Student: What surface of the target does this binder cover?

Tutor: The target is a bacterial DUF3343 domain-containing protein. The binder, an 80-residue minibinder, lays two helices across a patch made of one helix, the neighbouring strands and a long loop. The patch has nonpolar side chains in the middle, with polar and charged ones around them.

Student: Here is the target sequence: MSGSPYAVVLVPSTSHAIRGERALNMAGITSKLIPVPRTISSECGVCLRIAHHDREAVKKALNEARVPIHRIVDV

And here is the starting binder: SNGPTQFHELAVRDGATSEQAGDMLVRIIEILEKAKGPSIITVFIRPGHRFDPKVRKSLRQIEEHFNVKVIVRPESEYKQ

Structure prediction before any mutation:
Amino acid sequence: MSGSPYAVVLVPSTSHAIRGERALNMAGITSKLIPVPRTISSECGVCLRIAHHDREAVKKALNEARVPIHRIVDV
Amino acid sequence: SNGPTQFHELAVRDGATSEQAGDMLVRIIEILEKAKGPSIITVFIRPGHRFDPKVRKSLRQIEEHFNVKVIVRPESEYKQ
Repeated sequence: MSGSPYAVVLVPSTSHAIRGERALNMAGITSKLIPVPRTISSECGVCLRIAHHDREAVKKALNEARVPIHRIVDV
Repeated sequence: SNGPTQFHELAVRDGATSEQAGDMLVRIIEILEKAKGPSIITVFIRPGHRFDPKVRKSLRQIEEHFNVKVIVRPESEYKQ
């Protein structure tokens, strides 16, 4: 099991990540834009770091904002 | 905006590598999210270096979202 309290949300583009961060902020959910960790992808990109326990709330908020999610990965 | 124009400069030595490009994109977004007025972002890169197409697309998305210009210049022009 992961030893970290965080997960990362992978999205299709930088535009989606920025929109996602805004949507989570408006929903009162803490998040942070970070570079996609190299252990997950060798491609350049940005993603959203969230608290692991917020996973379901994040899915709901991003869906309502029409921000597609590729994956949510525990870190 | 009612505030003075803010100027931000970043030096990115290896902007073609995915790691350095990701750090740059996040840093630019963070600066622009905290800005209190119009902003100009200048990124200094190694001469002859080119961002790959995905990074260039991400920079355009940032420019459109924040209504700013991101200027790319050779590192040799970076302030001393």

How should I read the results?

Tutor: Every structure and every effect on binding here is computed, not measured. Each mutant carries swaps in the binder and is compared with the parent, the best design so far.

Student: The first mutant has A21L, Q61L and F66M. A21 rests on target C44, Q61 hydrogen-bonds to the backbone of target T14 and S15, and F66 grazes target I18. Is it an improvement or a regression?

Tutor: A large predicted regression, with no reliable pose. Leucine cannot make the glutamine's hydrogen bonds, which may matter, but the three swaps cannot be separated here.

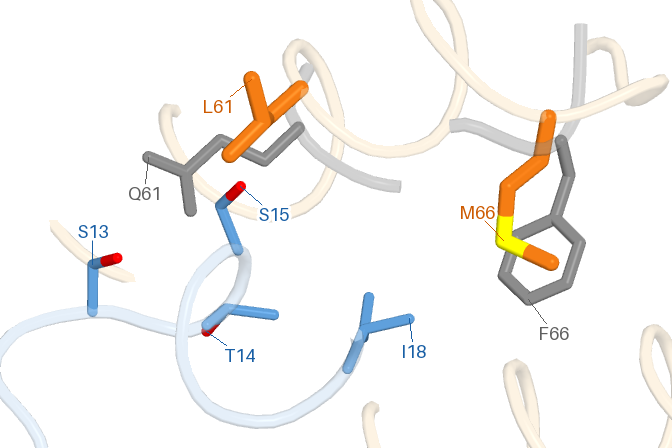
Q61L and F66M laid onto the parent's pose, with old side chains gray, new ones orange, and target S13, T14, S15 and I18 blue. Dashes in these pictures mark polar contacts in a single prediction; a bond that most other predictions lack is treated as absent in the text.

Student: Q61Y alone replaces that backbone-bonding glutamine with an aromatic residue. Does it disrupt association?

Tutor: Yes, severely, in the prediction. The tyrosine lies against target S15 and I18, but the hydrogen bonds are gone. Binder D23 gains contacts with target P35 and R38, while binder S18 and A21 leave target C44. Ring packing seems a poor substitute for those bonds.

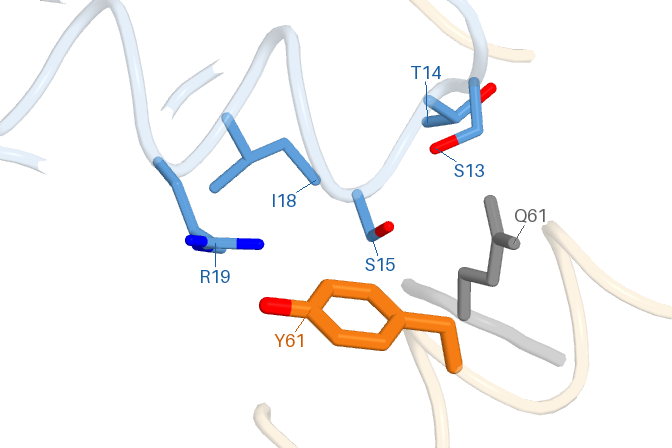
Q61Y beside target T14, S15, I18 and R19.

Student: And Q61K, facing the same target T14 and S15? What happens to the bound state?

Tutor: It is predicted to be destabilised. Lysine touches target S15 but bonds to neither backbone site, so being long and polar is apparently not enough.

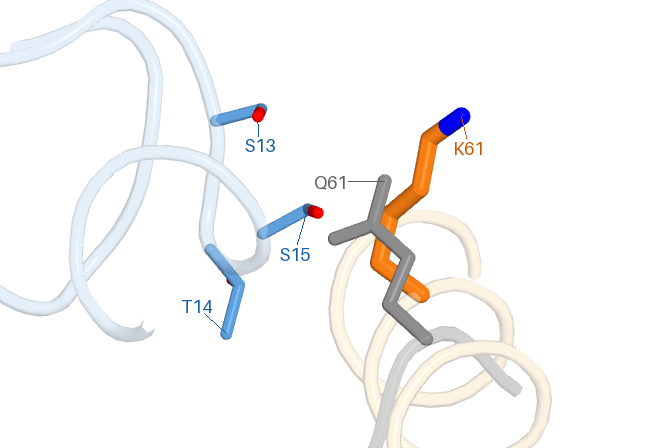
Q61K beside target S13, T14 and S15.

Student: Take G22Q, E33I and Q61H together. G22 skims target P35, C44, G45 and V46, E33 sits near the like-charged target E21, and Q61 has its backbone bonds. Better or worse than the parent?

Tutor: Far worse in computed binding, and the binder finds no dependable placement. Any relief of charge repulsion is presumably outweighed by the other changes.

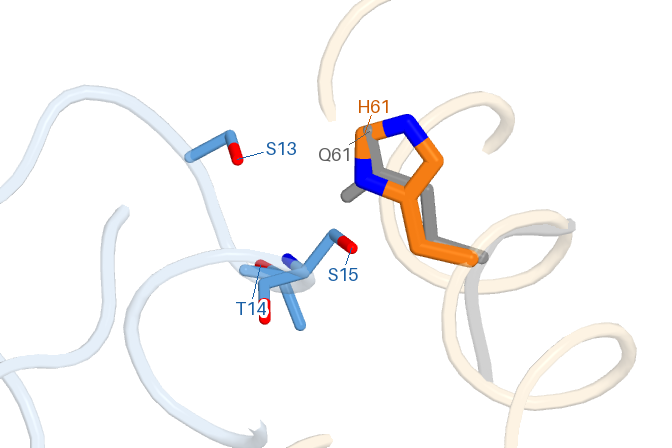
Q61H laid onto the parent's pose, near target S13, T14 and S15.

Student: What about S18G, I29V and H65V? S18 hydrogen-bonds to target R38 and S42, I29 nestles against target I18 and L33, and H65 leans on that same I18. Is association disrupted?

Tutor: Yes, it is predicted to suffer badly, leaving no trustworthy pose. All three side chains shrink, so the binder may lose support in several places at once.

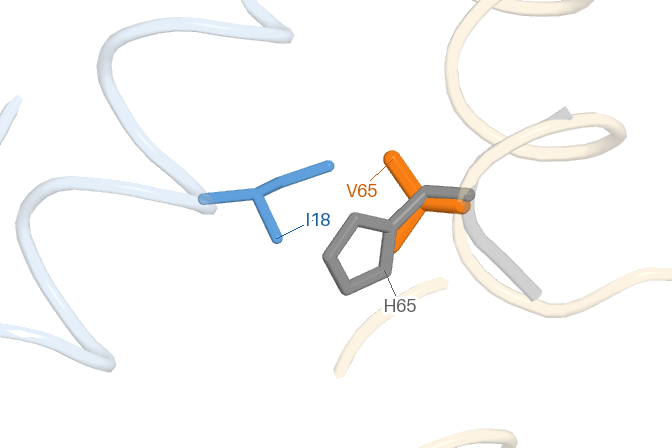
H65V laid onto the parent's pose, near target I18.

Student: I29F enlarges the side chain that meets target I18 and L33. How does that affect the bound state?

Tutor: The modelled complex is strongly destabilised, with no settled arrangement. Phenylalanine is nonpolar too, but its broad, rigid ring probably does not fit the space.

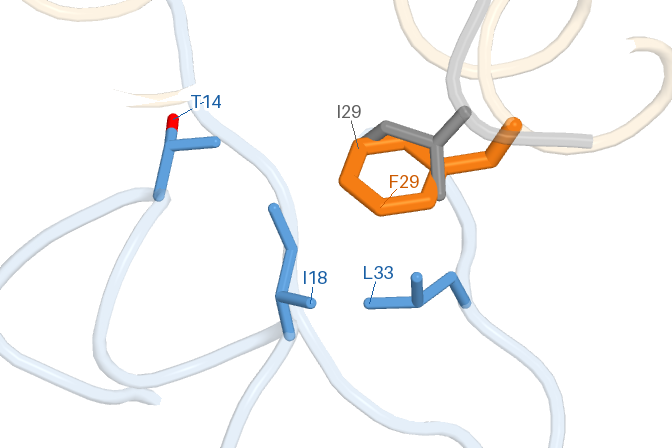
I29F laid onto the parent's pose, among target T14, I18 and L33.

Student: Now S18M, I29D and Q61N, changing the serine on the target's loop, the isoleucine on its nonpolar patch and the glutamine on its helix. Improvement or regression?

Tutor: A steep regression in predicted binding, without a credible pose. A charge against target I18 and L33 is a plausible cause, since burying a carboxylate is costly, but this mutant does not isolate it.

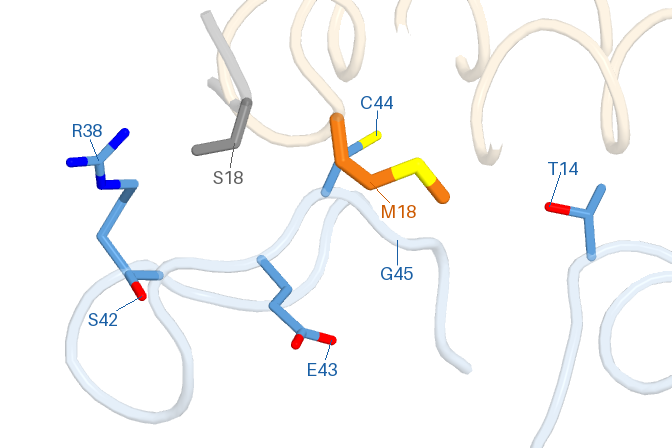
S18M laid onto the parent's pose, near target R38, S42, E43 and C44.

Student: Q61N by itself keeps the amide that bonds to target T14 and S15, on a side chain one carbon shorter. Does that disturb association?

Tutor: Yes, association is expected to weaken. Asparagine keeps the bond to target S15 and loses the one to T14, suggesting that glutamine's reach matters as well as its chemistry.

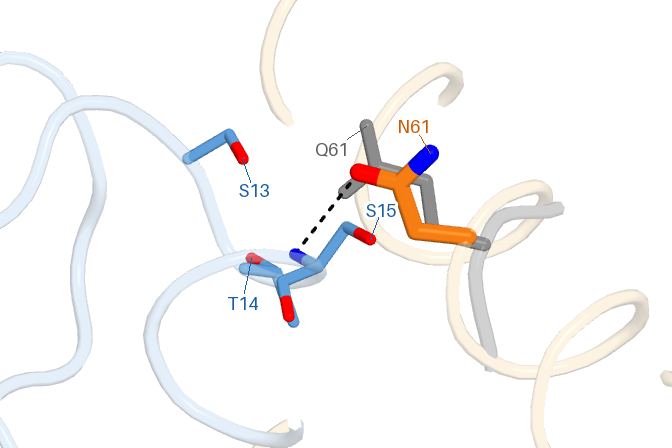
Q61N beside target S13, T14 and S15.

Student: E33D shortens the acid near target E21. How would you characterise its impact on the bound state?

Tutor: As destabilising, by the prediction. The like charges remain close, and binder A21 slips off target C44. Aspartate is less suited to a helix than glutamate, so it may unsettle the binder's first helix without easing the repulsion.

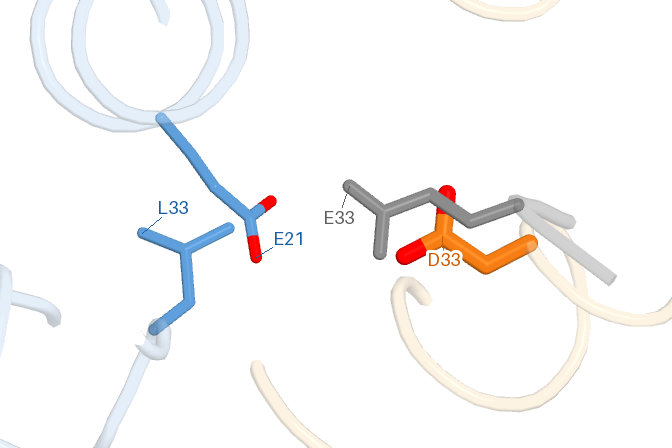
E33D beside target E21 and L33.

Student: Consider E33I, K54P and Q61Y. E33 neighbours target E21, K54 forms a salt bridge with target E43, and Q61 holds the target's backbone. Does binding improve or regress?

Tutor: It is predicted to regress sharply, and no clear pose emerges. Q61Y is already very damaging alone, and proline may add to that by removing a charge and distorting the binder's second helix.

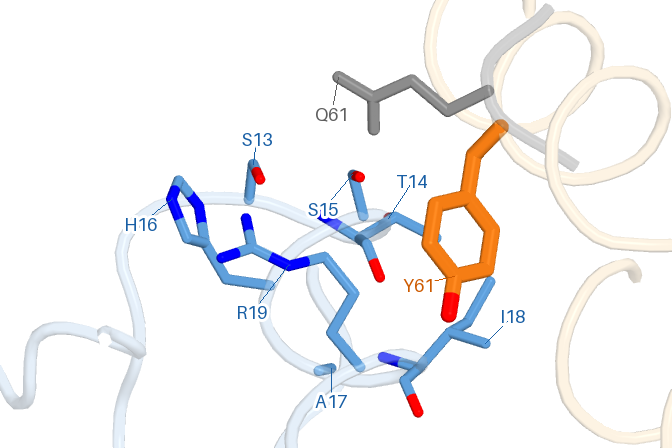
Q61Y laid onto the parent's pose, along target S13 to R19.

Student: I29V alone trims one carbon from the contact with target I18 and L33. Does it disrupt association?

Tutor: Yes, computed association is weaker. Valine still meets both residues, while binder S18, A21 and V55 each lose a contact with the target's loop. It probably underfills a space that phenylalanine overfills.

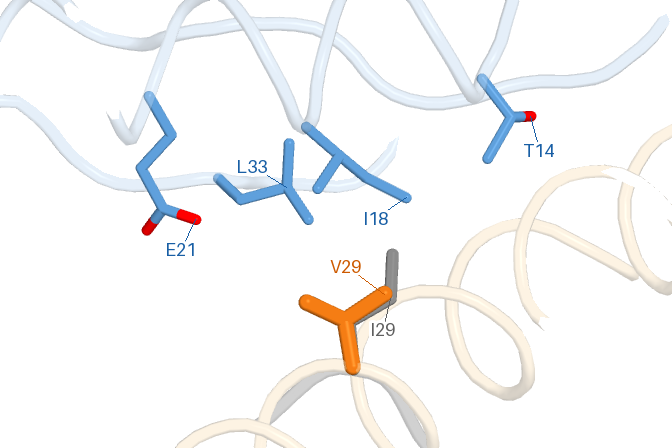
I29V among target T14, I18, E21 and L33.

Student: G22Q alone adds a side chain where glycine skims target P35, C44, G45 and V46. What becomes of the bound state?

Tutor: It is greatly destabilised in the prediction, with no convincing pose. The binder's helix likely passes too close to the target to leave room for glutamine. A residue that hardly makes contact can matter by being small.

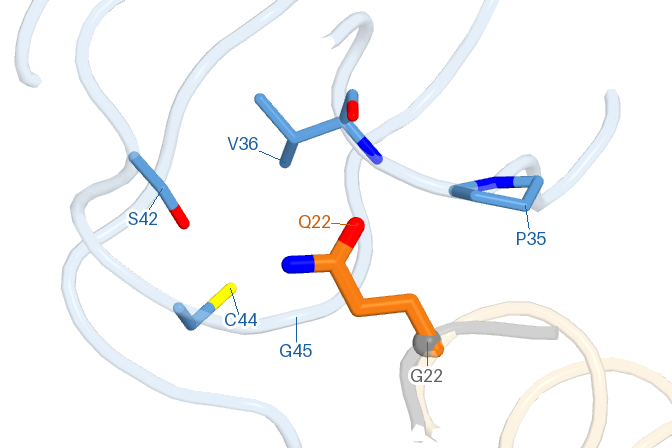
G22Q near target P35, V36, S42, C44 and G45.

Student: F66Q replaces a loop residue that only brushes target I18. Is that a gain or a loss?

Tutor: A large predicted loss, and the binder's placement becomes uncertain. So light a contact does not explain it. Perhaps the ring supports the binder's own fold.

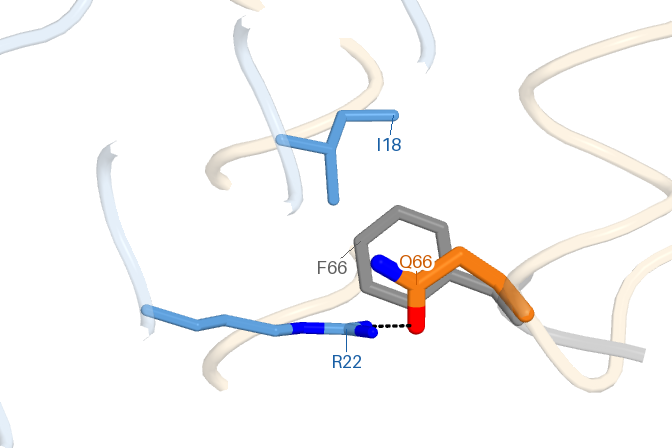
F66Q near target I18 and R22.

Student: N67D changes the adjacent loop residue, which has no lasting contact with the target. Does it disrupt association?

Tutor: No, predicted association is strongly promoted, and this mutant becomes the parent. The aspartate has no stable target contact either, but binder H65 now touches and hydrogen-bonds to target S15, and binder L25 meets target V46. Binder S18 loses its bond to target S42, and binder A21 and V55 leave target C44, so those contacts look dispensable. The benefit seems indirect, perhaps a shift in how the binder sits.

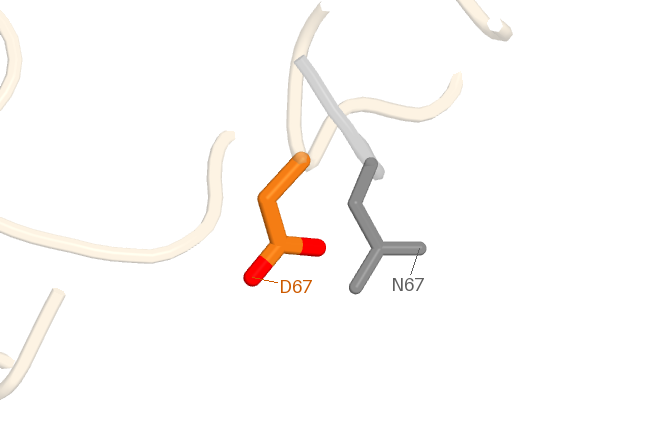
N67D, with no target residue close enough to be drawn.

Student: With N67D carried forward, V26A shrinks a side chain lying on target L33, I34, P35 and V46. How does the bound state respond?

Tutor: Its predicted stability is about unaltered, and the parent stays. Alanine keeps only target I34 and P35, and binder L25 loses target V46. The remaining packing appears sufficient.

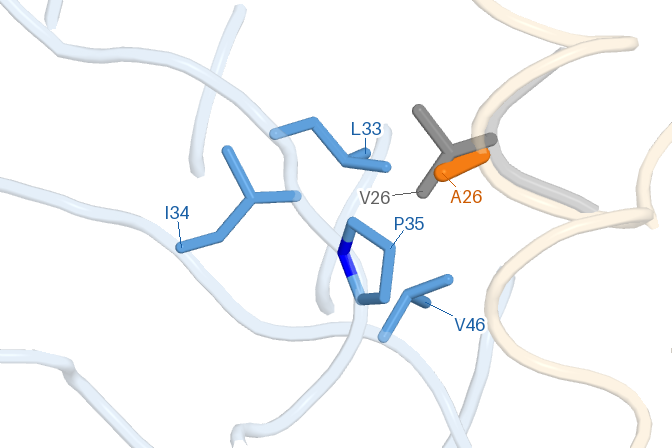
V26A against target L33, I34, P35 and V46.

Student: Next come D23L, E33L and I62M. D23 grazes target P35, E33 is near target E21, and I62 presses on target T14. Improvement or regression?

Tutor: A large computed regression. Binder L23 settles on target P35 and binder H65 bonds to target R22, but the new side chains at 33 and 62 make only glancing contact, and binder E30 loses its salt bridge to target K32. Those losses may outweigh the gains, though no single swap can be blamed.

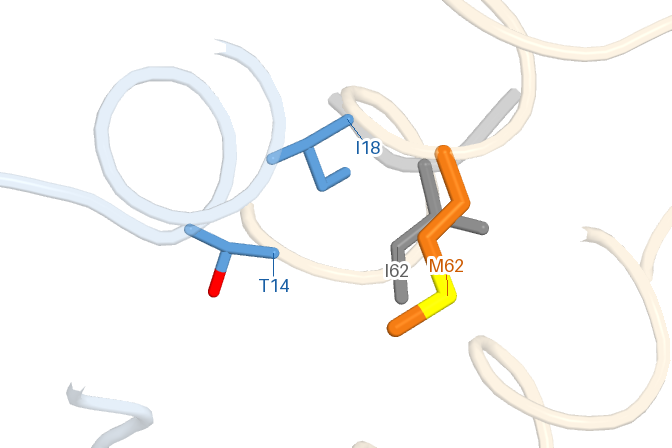
I62M beside target T14 and I18.

Student: What of G22R, K54A and F66Y? In this parent, G22 skims target P35, G45 and V46, K54 pairs with target E43, and F66 rests on target I18. Is association disrupted?

Tutor: Yes, heavily, according to the prediction, which gives no reliable pose. Arginine at 22 probably crowds the target as glutamine seems to, though the other swaps may contribute.

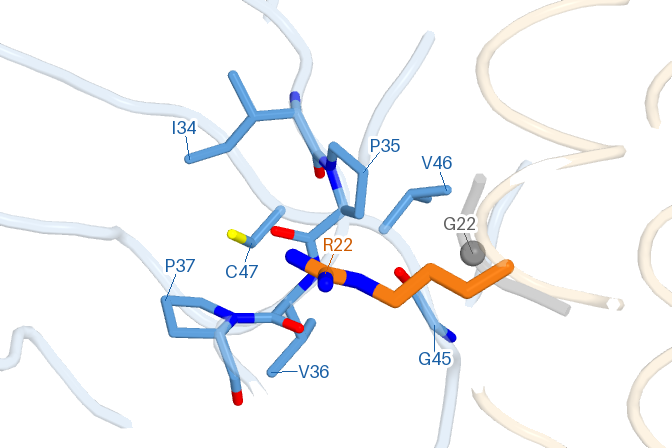
G22R laid onto the parent's pose, near target I34, P35, G45 and V46.

Student: F44Y and V70F lie in binder strands, and R46N in a loop. None of the old residues holds steady contact with the target. What is their joint impact on the bound state?

Tutor: It is predicted to be stabilised, and this mutant becomes the parent. The new residues have no consistent target contact either. However, binder E19 gains a salt bridge to target R38 and touches target P37, and binder A21 returns to target C44. The swaps may adjust the fold behind the interface, and none can be credited alone.

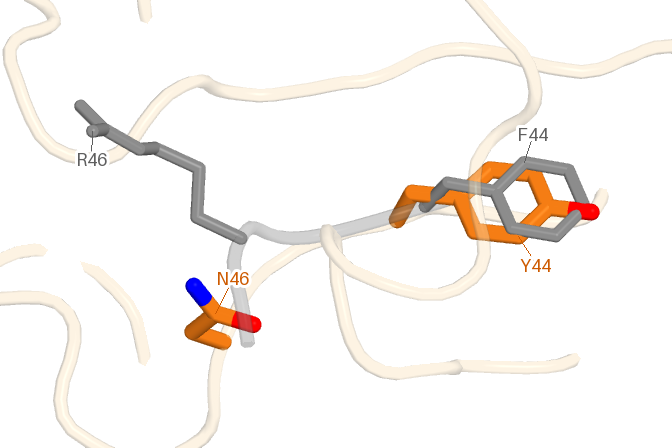
F44Y and R46N, with no target residue close enough to be drawn.

Student: Which design is best overall?

Tutor: That one, carrying F44Y, R46N, N67D and V70F. It is predicted to bind far better than the start, and its interface is modelled with confidence.

Its sequence is: SNGPTQFHELAVRDGATSEQAGDMLVRIIEILEKAKGPSIITVYINPGHRFDPKVRKSLRQIEEHFDVKFIVRPESEYKQ

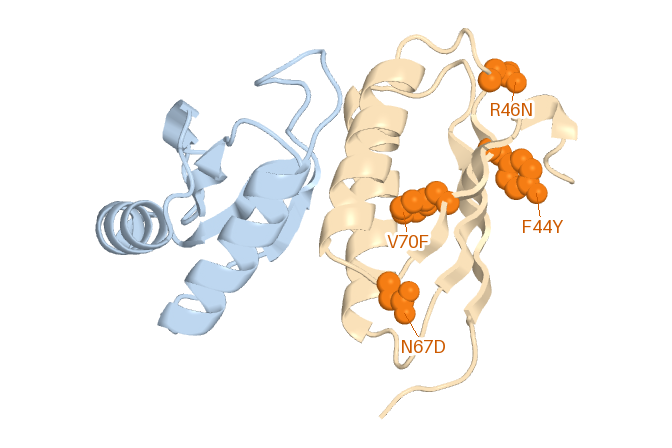
The final complex, with the target pale blue, the binder pale orange and the side chains that differ from the start as orange spheres.

Student: So what does this target want from a binder?

Tutor: On the binder's first helix, the predictions favor glycine at 22, close to target P35 and G45, and isoleucine at 29, against target I18 and L33. Position 26 accepts valine or alanine. Acidic residues at 19 and 30 pair with target R38 and K32 in the best model, though neither is tested directly.

On the second helix, they favor glutamine at 61, whose amide reaches the backbone of both target T14 and S15. Binder S58, I62 and H65 meet the same target helix, and binder F51 and K54 cover target C44. Just past the second helix, phenylalanine is preferred at 66 and aspartate at 67.

The predictions argue against a long side chain at 22, resizing 29, aspartate at 33, replacing Q61, and glutamine at 66. They favor keeping this closely fitted interface and varying the residues around it, since both predicted gains come from positions with no steady target contact.